# Substitutions in a nanobody against a putative pterin-4-alpha-carbinolamine dehydratase

The target was a putative bacterial pterin-4-alpha-carbinolamine dehydratase, of which the sequence shown may be a single domain.

Target sequence: MSNTPEGWQQRDNALHREFDFADFSAAFAFMTRVAMLAERHGHHPDWSNSWNRVRISLCSHDAGGVVTQRDIDLAHDISALLDAAS

Starting nanobody, the first parent sequence, numbered sequentially along the chain: QVQLQESGGGLEQPGGSLRLSCATSGVPVSSLDHGWYRQAPGKQRELVATFTSRGKTYYADFVEGRFTISRDNAKNTVYLQMNGLRPEDTAVYYCHAYENRYGAPGGSDYWGQGTQVTVSS

In silico complex, binder last:
């Protein structure tokens, strides 16, 4: 049994998380790694970046705008990037 | 082609139980990721539970341990056991399946017709 991935919030039919980094370079490096994960999954986020902050929303638009297992799986792998970076 | 047929909905009292069934045809049930979703009047369809082809499960937080998703490969069917029913569980429940290609293109989503669950208030 599992709940919403740790660190993510489910609201408005999506999984959401914000990430803060030391500066823009660190934020952009993280986004580059997320982009590679998304391509391997065949599933891509809705996201934005402002300076050191990255906002990520995961939703399956082609399933009718709901959270699916694809969103859950990608959320877990994105969070795992933070563990490896530590 | 993959088709999903839900059954098992109905009218229940608060605290009651129902078991929903999603019979899958066209492919083995074990080759698909499955999910149960629900949609109450005036609300968006929302995820209730998933059962992946590899046997992993996820439950939405509002389930609070009351529902259990399971799979019977011999009957080619996925189930949602719903216990401790509440009036707020009233909704049309939809079965969803996905041909997960694990990054490869061509994955497809399939939906059933829905089965009504009504819990009296």
């Amino acid at each position: 049994m599992s709940n919403t991935p740790e660190g993510w919030q489910q609201r408005d039919n999506a999984l959401h998380r914000e990430f803060d980094f030391a500066d823009f370079s660190a934020a952009f490096a993280f986004m580059t790694r997320v982009a590679m994960l998304a391509e391997r999954h065949g599933h891509h986020p809705d996201w934005s970046n402002s300076w050191n902050r990255v906002r990520i929303s995961l939703c399956s638009h082609d399933a009718g705008g709901v959270v699916t297992q694809r969103d859950i799986d990608l959320a877990h792998d994105i969070s795992a990037l933070l563990d490896a970076a530590s | 082609q993959v088709q999903l047929q839900e059954s098992g909905g109905g009218l229940e009292q608060p605290g009651g139980s129902l078991r929903l069934s999603c019979a899958t045809s066209g492919v083995p049930v074990s080759s698909l990721d499955h999910g149960w979703y629900r949609q109450a009047p005036g609300k968006q369809r929302e995820l209730v539970a998933t059962f992946t082809s590899r046997g992993k499960t996820y439950y939405a937080d509002f389930v609070e341990g009351r529902f259990t998703i399971s799979r019977d490969n011999a009957k080619n069917t996925v189930y949602l056991q719903m216990n401790g029913l509440r009036p707020e569980d009233t909704a049309v429940y939809y079965c969803h399946a996905y041909e997960n290609r694990y990054g490869a293109p061509g994955g497809s989503d399939y939906w059933g017709q829905g089965t009504q669950v009504t819990v009296s208030s």

Both the complexes and the changes in binding described here were computed by a model that scores predicted interfaces; none was measured.

## 1. Design 1: Y59S and H96E

Two binder residues were substituted in the starting sequence. Tyr59, in CDR2, lay near target residues Met1, Ser2 and Asn3, and His96, in CDR3, near Ala63, Thr68 and Arg70; both made only slight contact. Together the substitutions were predicted to be damaging, and the parent sequence was kept. Ser59 paired backbone to backbone with target Ser2, and Glu96 formed a salt bridge with target Arg70. However, binder Asp109 and Trp111 lost packing on Ala63 and Val66, which may have outweighed the new charge pair. The two effects cannot be separated.

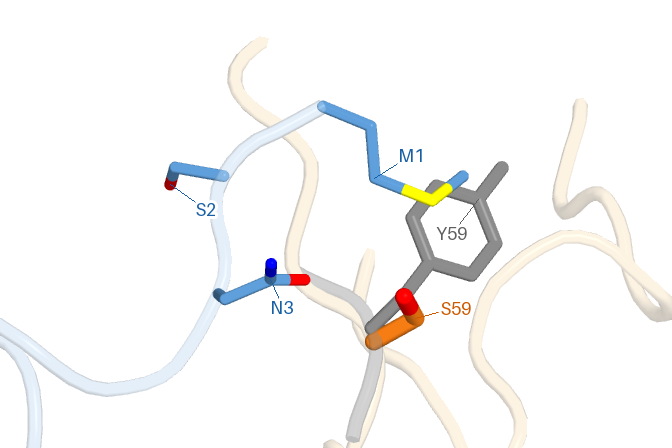
Y59S, with the old side chain in gray, the new one in orange and target residues Met1, Ser2 and Asn3 in blue. Here and below, any dashes link polar atoms that lie close in one sampled model; the text follows the consensus of the predictions, so the two can differ.

## 2. Design 2: Y58Q

Tyr58, in CDR2, packed on target Asn3, Thr4 and Ile72 and hydrogen-bonded to Gln10. Here it was replaced by glutamine. The substitution was predicted to be advantageous, and Gln58 was carried forward. The new residue touched less of the target, packing on Asn3 and hydrogen-bonding to Gln69. Around it, binder Leu47 gained packing on Asn3, and the backbone of Tyr59 paired with that of Met1. A smaller, polar side chain probably suited these mostly polar neighbors better than a bulky ring.

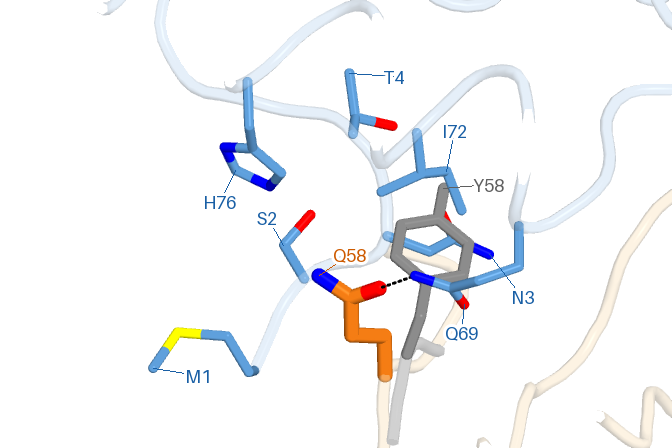
Y58Q beside target residues Met1, Ser2, Asn3, Thr4, Gln69, Ile72 and His76.

## 3. Design 3: Q58R and N100K

Gln58, with its contacts to target Asn3 and Gln69, was exchanged for arginine, and Asn100, a CDR3 residue without a steady target contact, for lysine. Predicted affinity was higher for the pair, and both substitutions entered the parent sequence. Arg58 reached across target Met1, Ser2, Asn3, Ile72 and His76, with side-chain hydrogen bonds to His76 and to the backbone of Ser2. Lys100 still touched nothing steadily. The longer side chain at 58 is the likelier source of the gain, although the pair was never split.

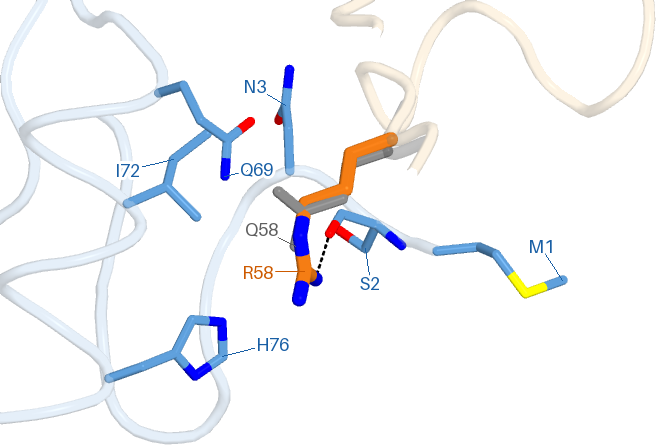
Q58R beside target residues Met1, Ser2, Asn3, Gln69, Ile72 and His76.

## 4. Design 4: Y98W

Tyr98, in CDR3, packed on target Arg70. It was replaced by tryptophan, another aromatic residue but a larger one without a hydroxyl group. The substitution was predicted to be strongly damaging, and the parent sequence stood. The model found no reliable placement for the variant, so its contacts cannot explain the result. The extra bulk or the missing hydroxyl may have been unfavorable.

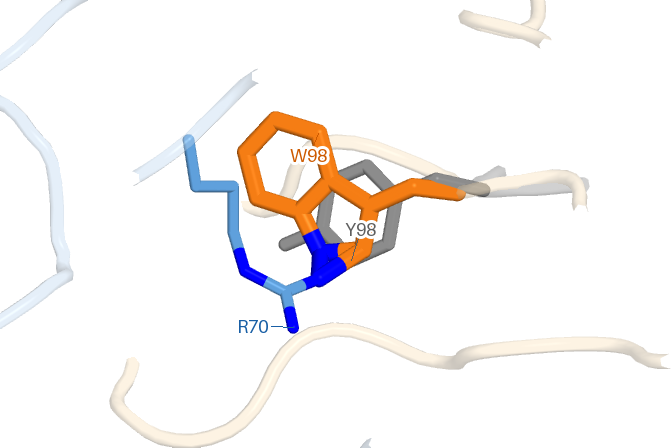
Y98W beside target residue Arg70.

## 5. Design 5: R58G and Y59Q

Both substitutions fell in CDR2. Arg58 held the broad set of contacts described in Design 3, while Tyr59 paired through its backbone with the backbones of target Met1 and Asn3. Glycine replaced the first and glutamine the second. Predicted affinity was higher again, and Gly58 and Gln59 were carried forward. Gly58 made only slight contact with Met1 and Asn3, so the arginine's interactions were given up. In exchange, hydrogen bonds converged on target Asn3, from binder Thr50 and from the backbones of Gln59 and Ala60. Removing the large side chain may have allowed this closer approach, but the share of each substitution is unknown.

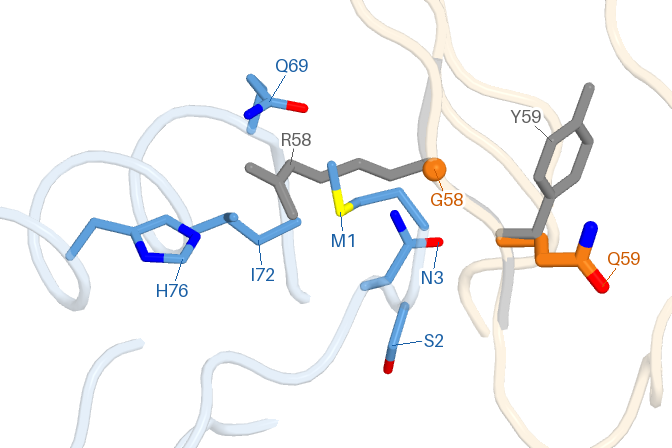
R58G and Y59Q beside target residues Met1, Ser2, Asn3, Gln69, Ile72 and His76.

## 6. Design 6: T57I and Y98N

Thr57, at the edge of the interface in CDR2, brushed target Met1, and Tyr98 packed on target Arg70. They became isoleucine and asparagine. The pair was predicted to be damaging, so the parent sequence did not change. Ile57 still only grazed Met1, and Asn98 still packed on Arg70. The losses lay elsewhere: binder Thr50 no longer hydrogen-bonded to Asn3 or Gln69, and binder Asp33 came close to target Asp73, where like charges should repel. Either substitution could have caused this shift.

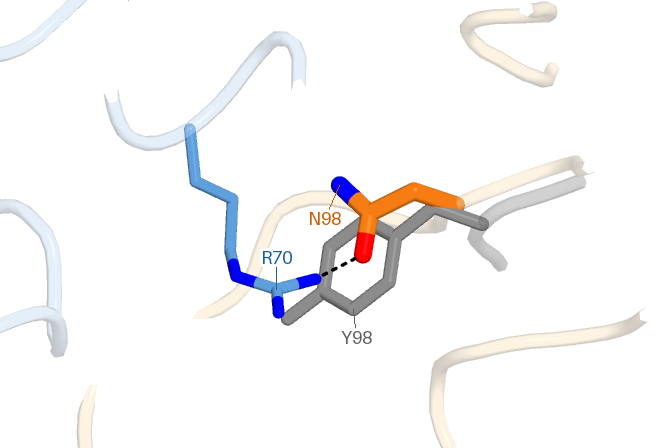
Y98N beside target residue Arg70.

## 7. Design 7: P105N

Pro105, in CDR3, made slight contact with target Glu39 and Gly42. Asparagine took its place. The substitution was predicted to be tolerated, with affinity essentially unchanged, and proline was retained. Asn105 had no steady target contact, and binder Trp111 lost its packing on Ala63. Position 105 probably contributed little, since the original residue was itself only marginally engaged.

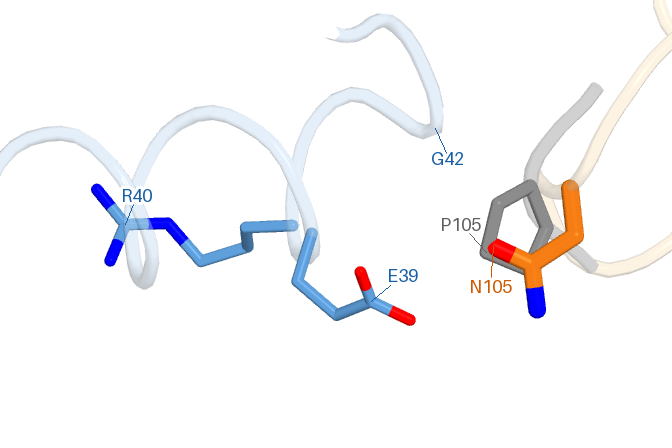
P105N beside target residues Glu39, Arg40 and Gly42.

## 8. Design 8: Y98H and D109G

In CDR3, Tyr98 packed on target Arg70, and Asp109 formed a salt bridge with the same arginine while packing on Ala63. The substitutions introduced histidine at 98 and glycine at 109. Predicted affinity was far lower, and neither was kept. His98 still packed on Arg70, but Gly109 made no steady contact. Binder Thr50 also lost its hydrogen bonds to Asn3 and Gln69. Loss of the negative charge facing Arg70 is a plausible contributor, though His98 may share the blame.

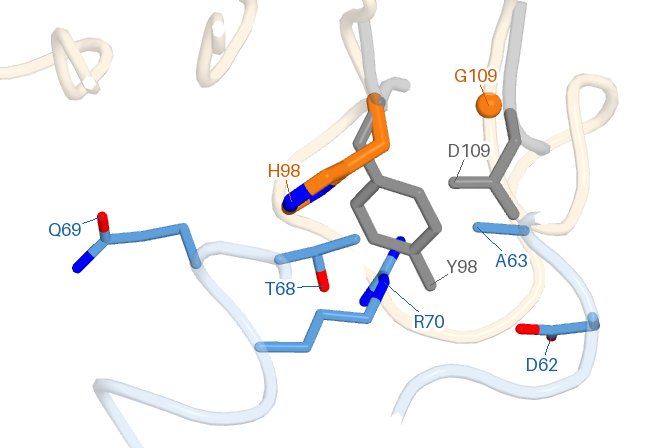
Y98H and D109G beside target residues Asp62, Ala63, Thr68, Gln69 and Arg70.

## 9. Design 9: T50K and Y98E

Thr50, in CDR2, hydrogen-bonded to target Asn3 and Gln69, and Tyr98 packed on target Arg70. Lysine replaced the threonine and glutamate the tyrosine. The combination was predicted to be strongly damaging, leaving the parent sequence as before. No dependable placement emerged, so the new contacts cannot be described. A long, charged side chain may not fit where the small threonine sat, but the pair does not isolate that effect.

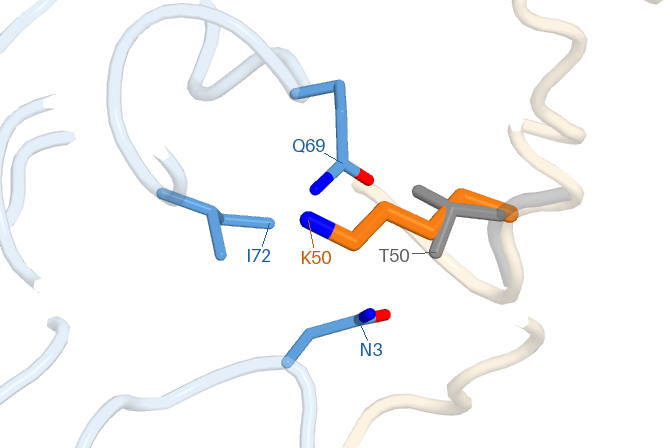
T50K laid onto the earlier design's pose, beside target residues Asn3, Gln69 and Ile72.

## 10. Design 10: T50R and Y98N

The same two positions were substituted, with arginine in place of Thr50, the partner of target Asn3 and Gln69, and asparagine in place of Tyr98, which packed on target Arg70. Predicted affinity fell greatly, and the parent sequence was retained. Again the model gave no trustworthy placement. The result is consistent with poor tolerance of a large, charged residue at 50, without proving it.

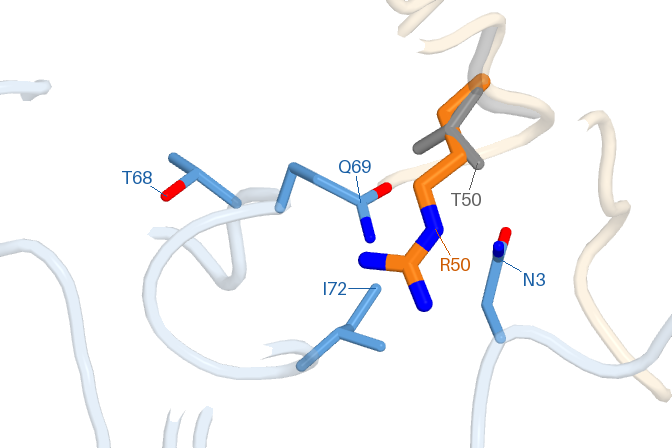
T50R laid onto the earlier design's pose, beside target residues Asn3, Thr68, Gln69 and Ile72.

## 11. Design 11: T52H and Y98E

Thr52, in CDR2, packed on target Gln69, and Tyr98 on target Arg70. Histidine and glutamate were introduced respectively. The pair was predicted to be strongly damaging and was not adopted. His52 kept its packing on Gln69, and Glu98 gained a salt bridge with Arg70 and a hydrogen bond to the backbone of Gln69. Yet binder Thr50 lost both its hydrogen bonds, and binder Asp33 again approached target Asp73. The added charge pair apparently did not compensate for these changes.

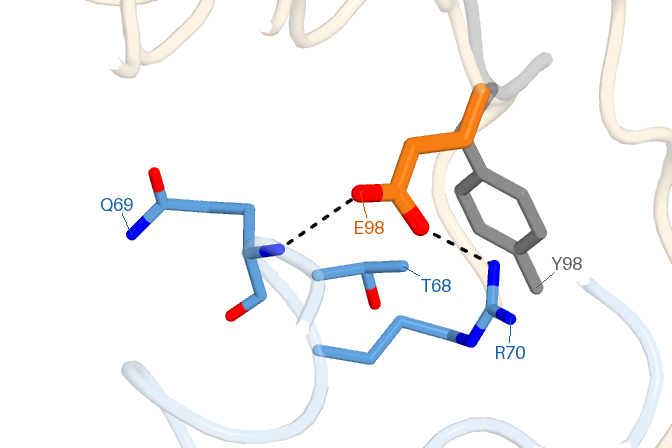
Y98E beside target residues Thr68, Gln69 and Arg70.

## 12. Design 12: G58D

Gly58, which only lightly touched target Met1 and Asn3, was replaced alone by aspartate. This single substitution was predicted to be strongly damaging, and glycine remained. Asp58 packed on Met1, Ser2 and Asn3, more contact than glycine had made. Even so, the hydrogen bonds to Asn3 from binder Thr50 and from the backbones of Gln59 and Ala60 disappeared. The added side chain probably disturbed this close arrangement.

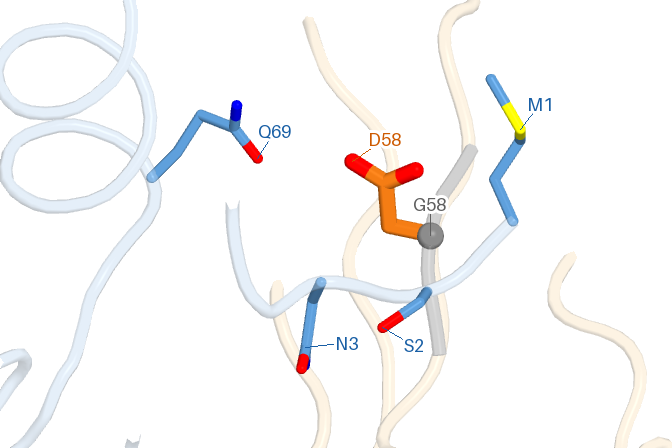
G58D beside target residues Met1, Ser2, Asn3 and Gln69.

## 13. Design 13: T50V and T57R

Thr50 hydrogen-bonded to target Asn3 and Gln69, whereas Thr57 merely brushed Met1. Valine and arginine replaced them. Predicted affinity was far lower, and both threonines stayed. Val50, close to threonine in size but lacking its hydroxyl, made only slight contact with Asn3, Gln69 and Ile72. Arg57 still grazed Met1. Loss of hydrogen bonding at 50 is a likely cause, with a contribution from Arg57 not excluded.

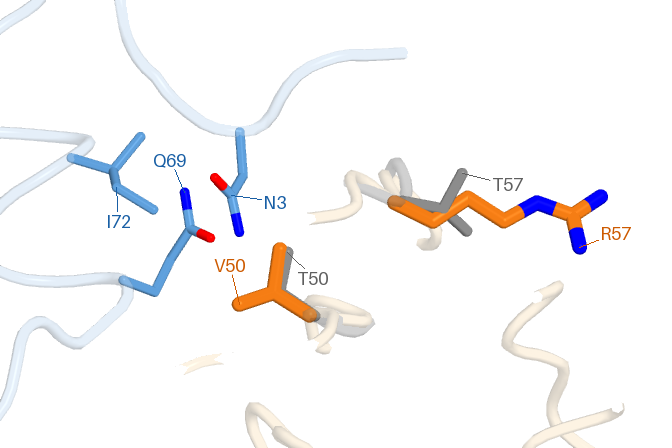
T50V and T57R beside target residues Asn3, Gln69 and Ile72.

## 14. Design 14: G58S and Y98K

Serine was placed at Gly58, beside target Met1 and Asn3, and lysine at Tyr98, which packed on target Arg70. The pair was predicted to be strongly damaging, and the parent sequence was unchanged. The interface could not be modelled with confidence. Lysine would place a positive charge near the positive Arg70, a plausible source of repulsion, but the effect of Ser58 remained entangled with it.

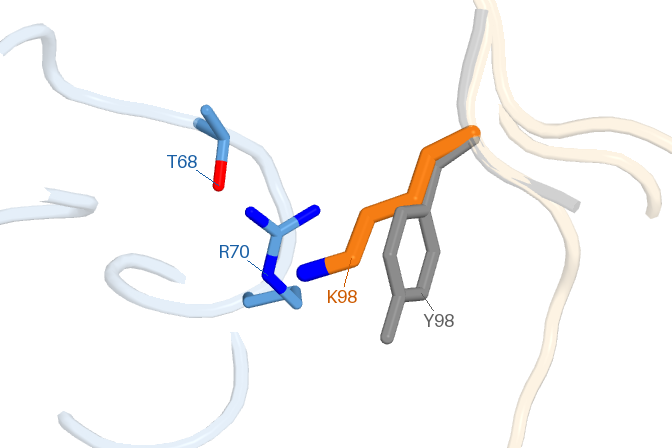
Y98K laid onto the earlier design's pose, beside target residues Thr68 and Arg70.

## 15. Design 15: Q59N

Gln59 paired through its backbone with the backbones of target Met1 and Asn3 and made a further backbone hydrogen bond to Asn3. It was shortened to asparagine. The substitution was predicted to be tolerated, with no appreciable change in affinity, and glutamine was kept. Asn59 preserved the backbone pairing but lost the further bond to Asn3. The similar polarity of the two side chains, and the surviving pairing, may explain the neutral result.

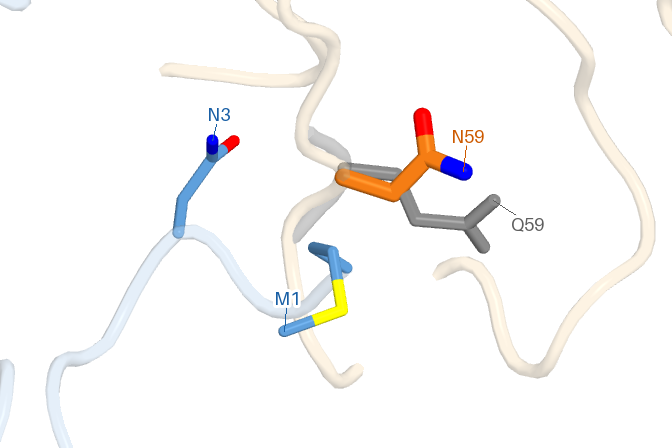
Q59N beside target residues Met1 and Asn3.

## 16. Design 16: T50P

Thr50, hydrogen-bonded to target Asn3 and Gln69, was replaced alone by proline. The substitution was predicted to be strongly damaging, and threonine was retained. Pro50 packed on Asn3 but formed neither hydrogen bond, and the backbones of binder Gln59 and Ala60 also lost theirs to Asn3. The missing hydroxyl offers a reasonable explanation.

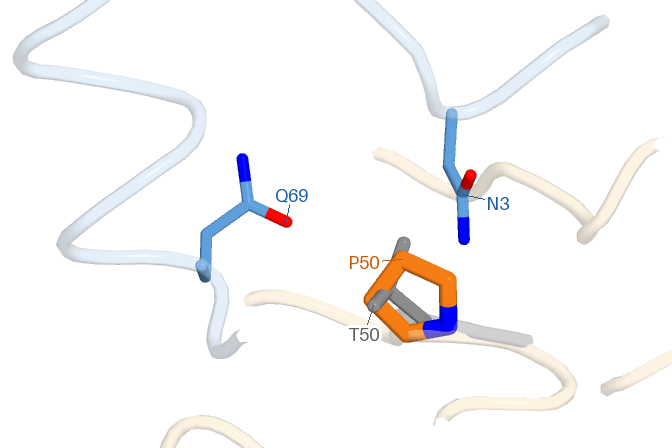
T50P beside target residues Asn3 and Gln69.

## 17. Design 17: T50E

Glutamate was substituted at the same position, again in place of the threonine that bonded to target Asn3 and Gln69. Predicted affinity was far lower, and Thr50 remained in the parent sequence. No reliable placement was obtained, so the contacts are silent on the cause. Greater size and a negative charge are both possible reasons.

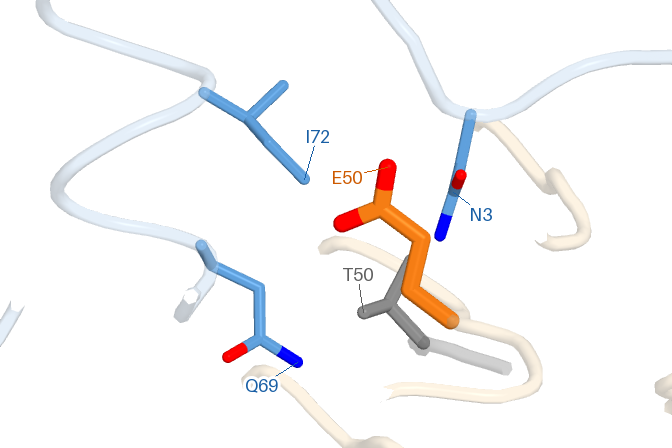
T50E beside target residues Asn3, Gln69 and Ile72.

## 18. Design 18: G58S and D109F

Gly58 lightly touched target Met1 and Asn3, while Asp109 packed on target Ala63 and formed a salt bridge with Arg70. Serine and phenylalanine took their places. The pair was predicted to be strongly damaging, and neither was adopted. Phe109 packed widely, on Asp62, Ala63, Thr68 and Arg70, but could not replace the salt bridge. Ser58 packed on Asn3, while three hydrogen bonds to that residue, from Thr50, Gln59 and Ala60, were lost. Both substitutions may have contributed.

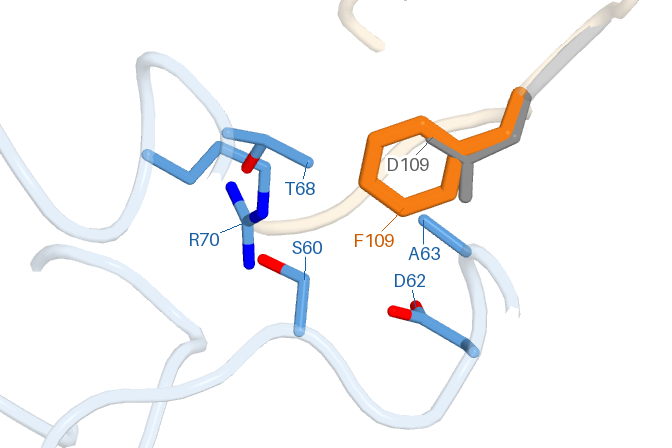
D109F beside target residues Ser60, Asp62, Ala63, Thr68 and Arg70.

## The final design

The best design was the product of Design 5, which carried Gly58, Gln59 and Lys100 in place of Tyr58, Tyr59 and Asn100. Its predicted affinity was far higher than that of the starting nanobody.

Final nanobody sequence: QVQLQESGGGLEQPGGSLRLSCATSGVPVSSLDHGWYRQAPGKQRELVATFTSRGKTGQADFVEGRFTISRDNAKNTVYLQMNGLRPEDTAVYYCHAYEKRYGAPGGSDYWGQGTQVTVSS

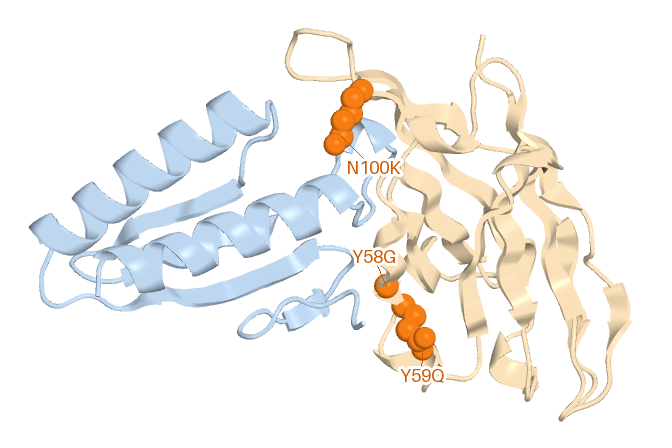
The whole final complex, with the target in pale blue, the binder in pale orange and the side chains that differ from the start as orange spheres.

## What this target wants from a binder

The predictions favor a close, polar fit around target Asn3 and Gln69. Binder position 50 needs a small side chain that can hydrogen-bond: threonine served, whereas proline and glutamate were each strongly damaging alone, and lysine, arginine and valine were so in pairs. Position 58 is best left as glycine beside Gln59. Aspartate there was damaging alone and serine in pairs, although glutamine and arginine had helped in earlier parent sequences. Position 59 works mainly through its backbone and accepts glutamine or asparagine.

Around target Arg70, the predictions favor tyrosine at 98. Tryptophan failed alone, and asparagine, histidine, glutamate and lysine failed only in combination, so their individual costs are uncertain. Aspartate at 109 supplies a matching negative charge, and its loss is best avoided, though it too was tested only in pairs. Position 105 has freedom to vary. Framework residues Tyr37, Arg45, Leu47 and Trp111 complete the modelled interface, but were never substituted. Overall, new contacts were no guarantee of a gain: those that cost the hydrogen bonds to Asn3 came with lower predicted affinity.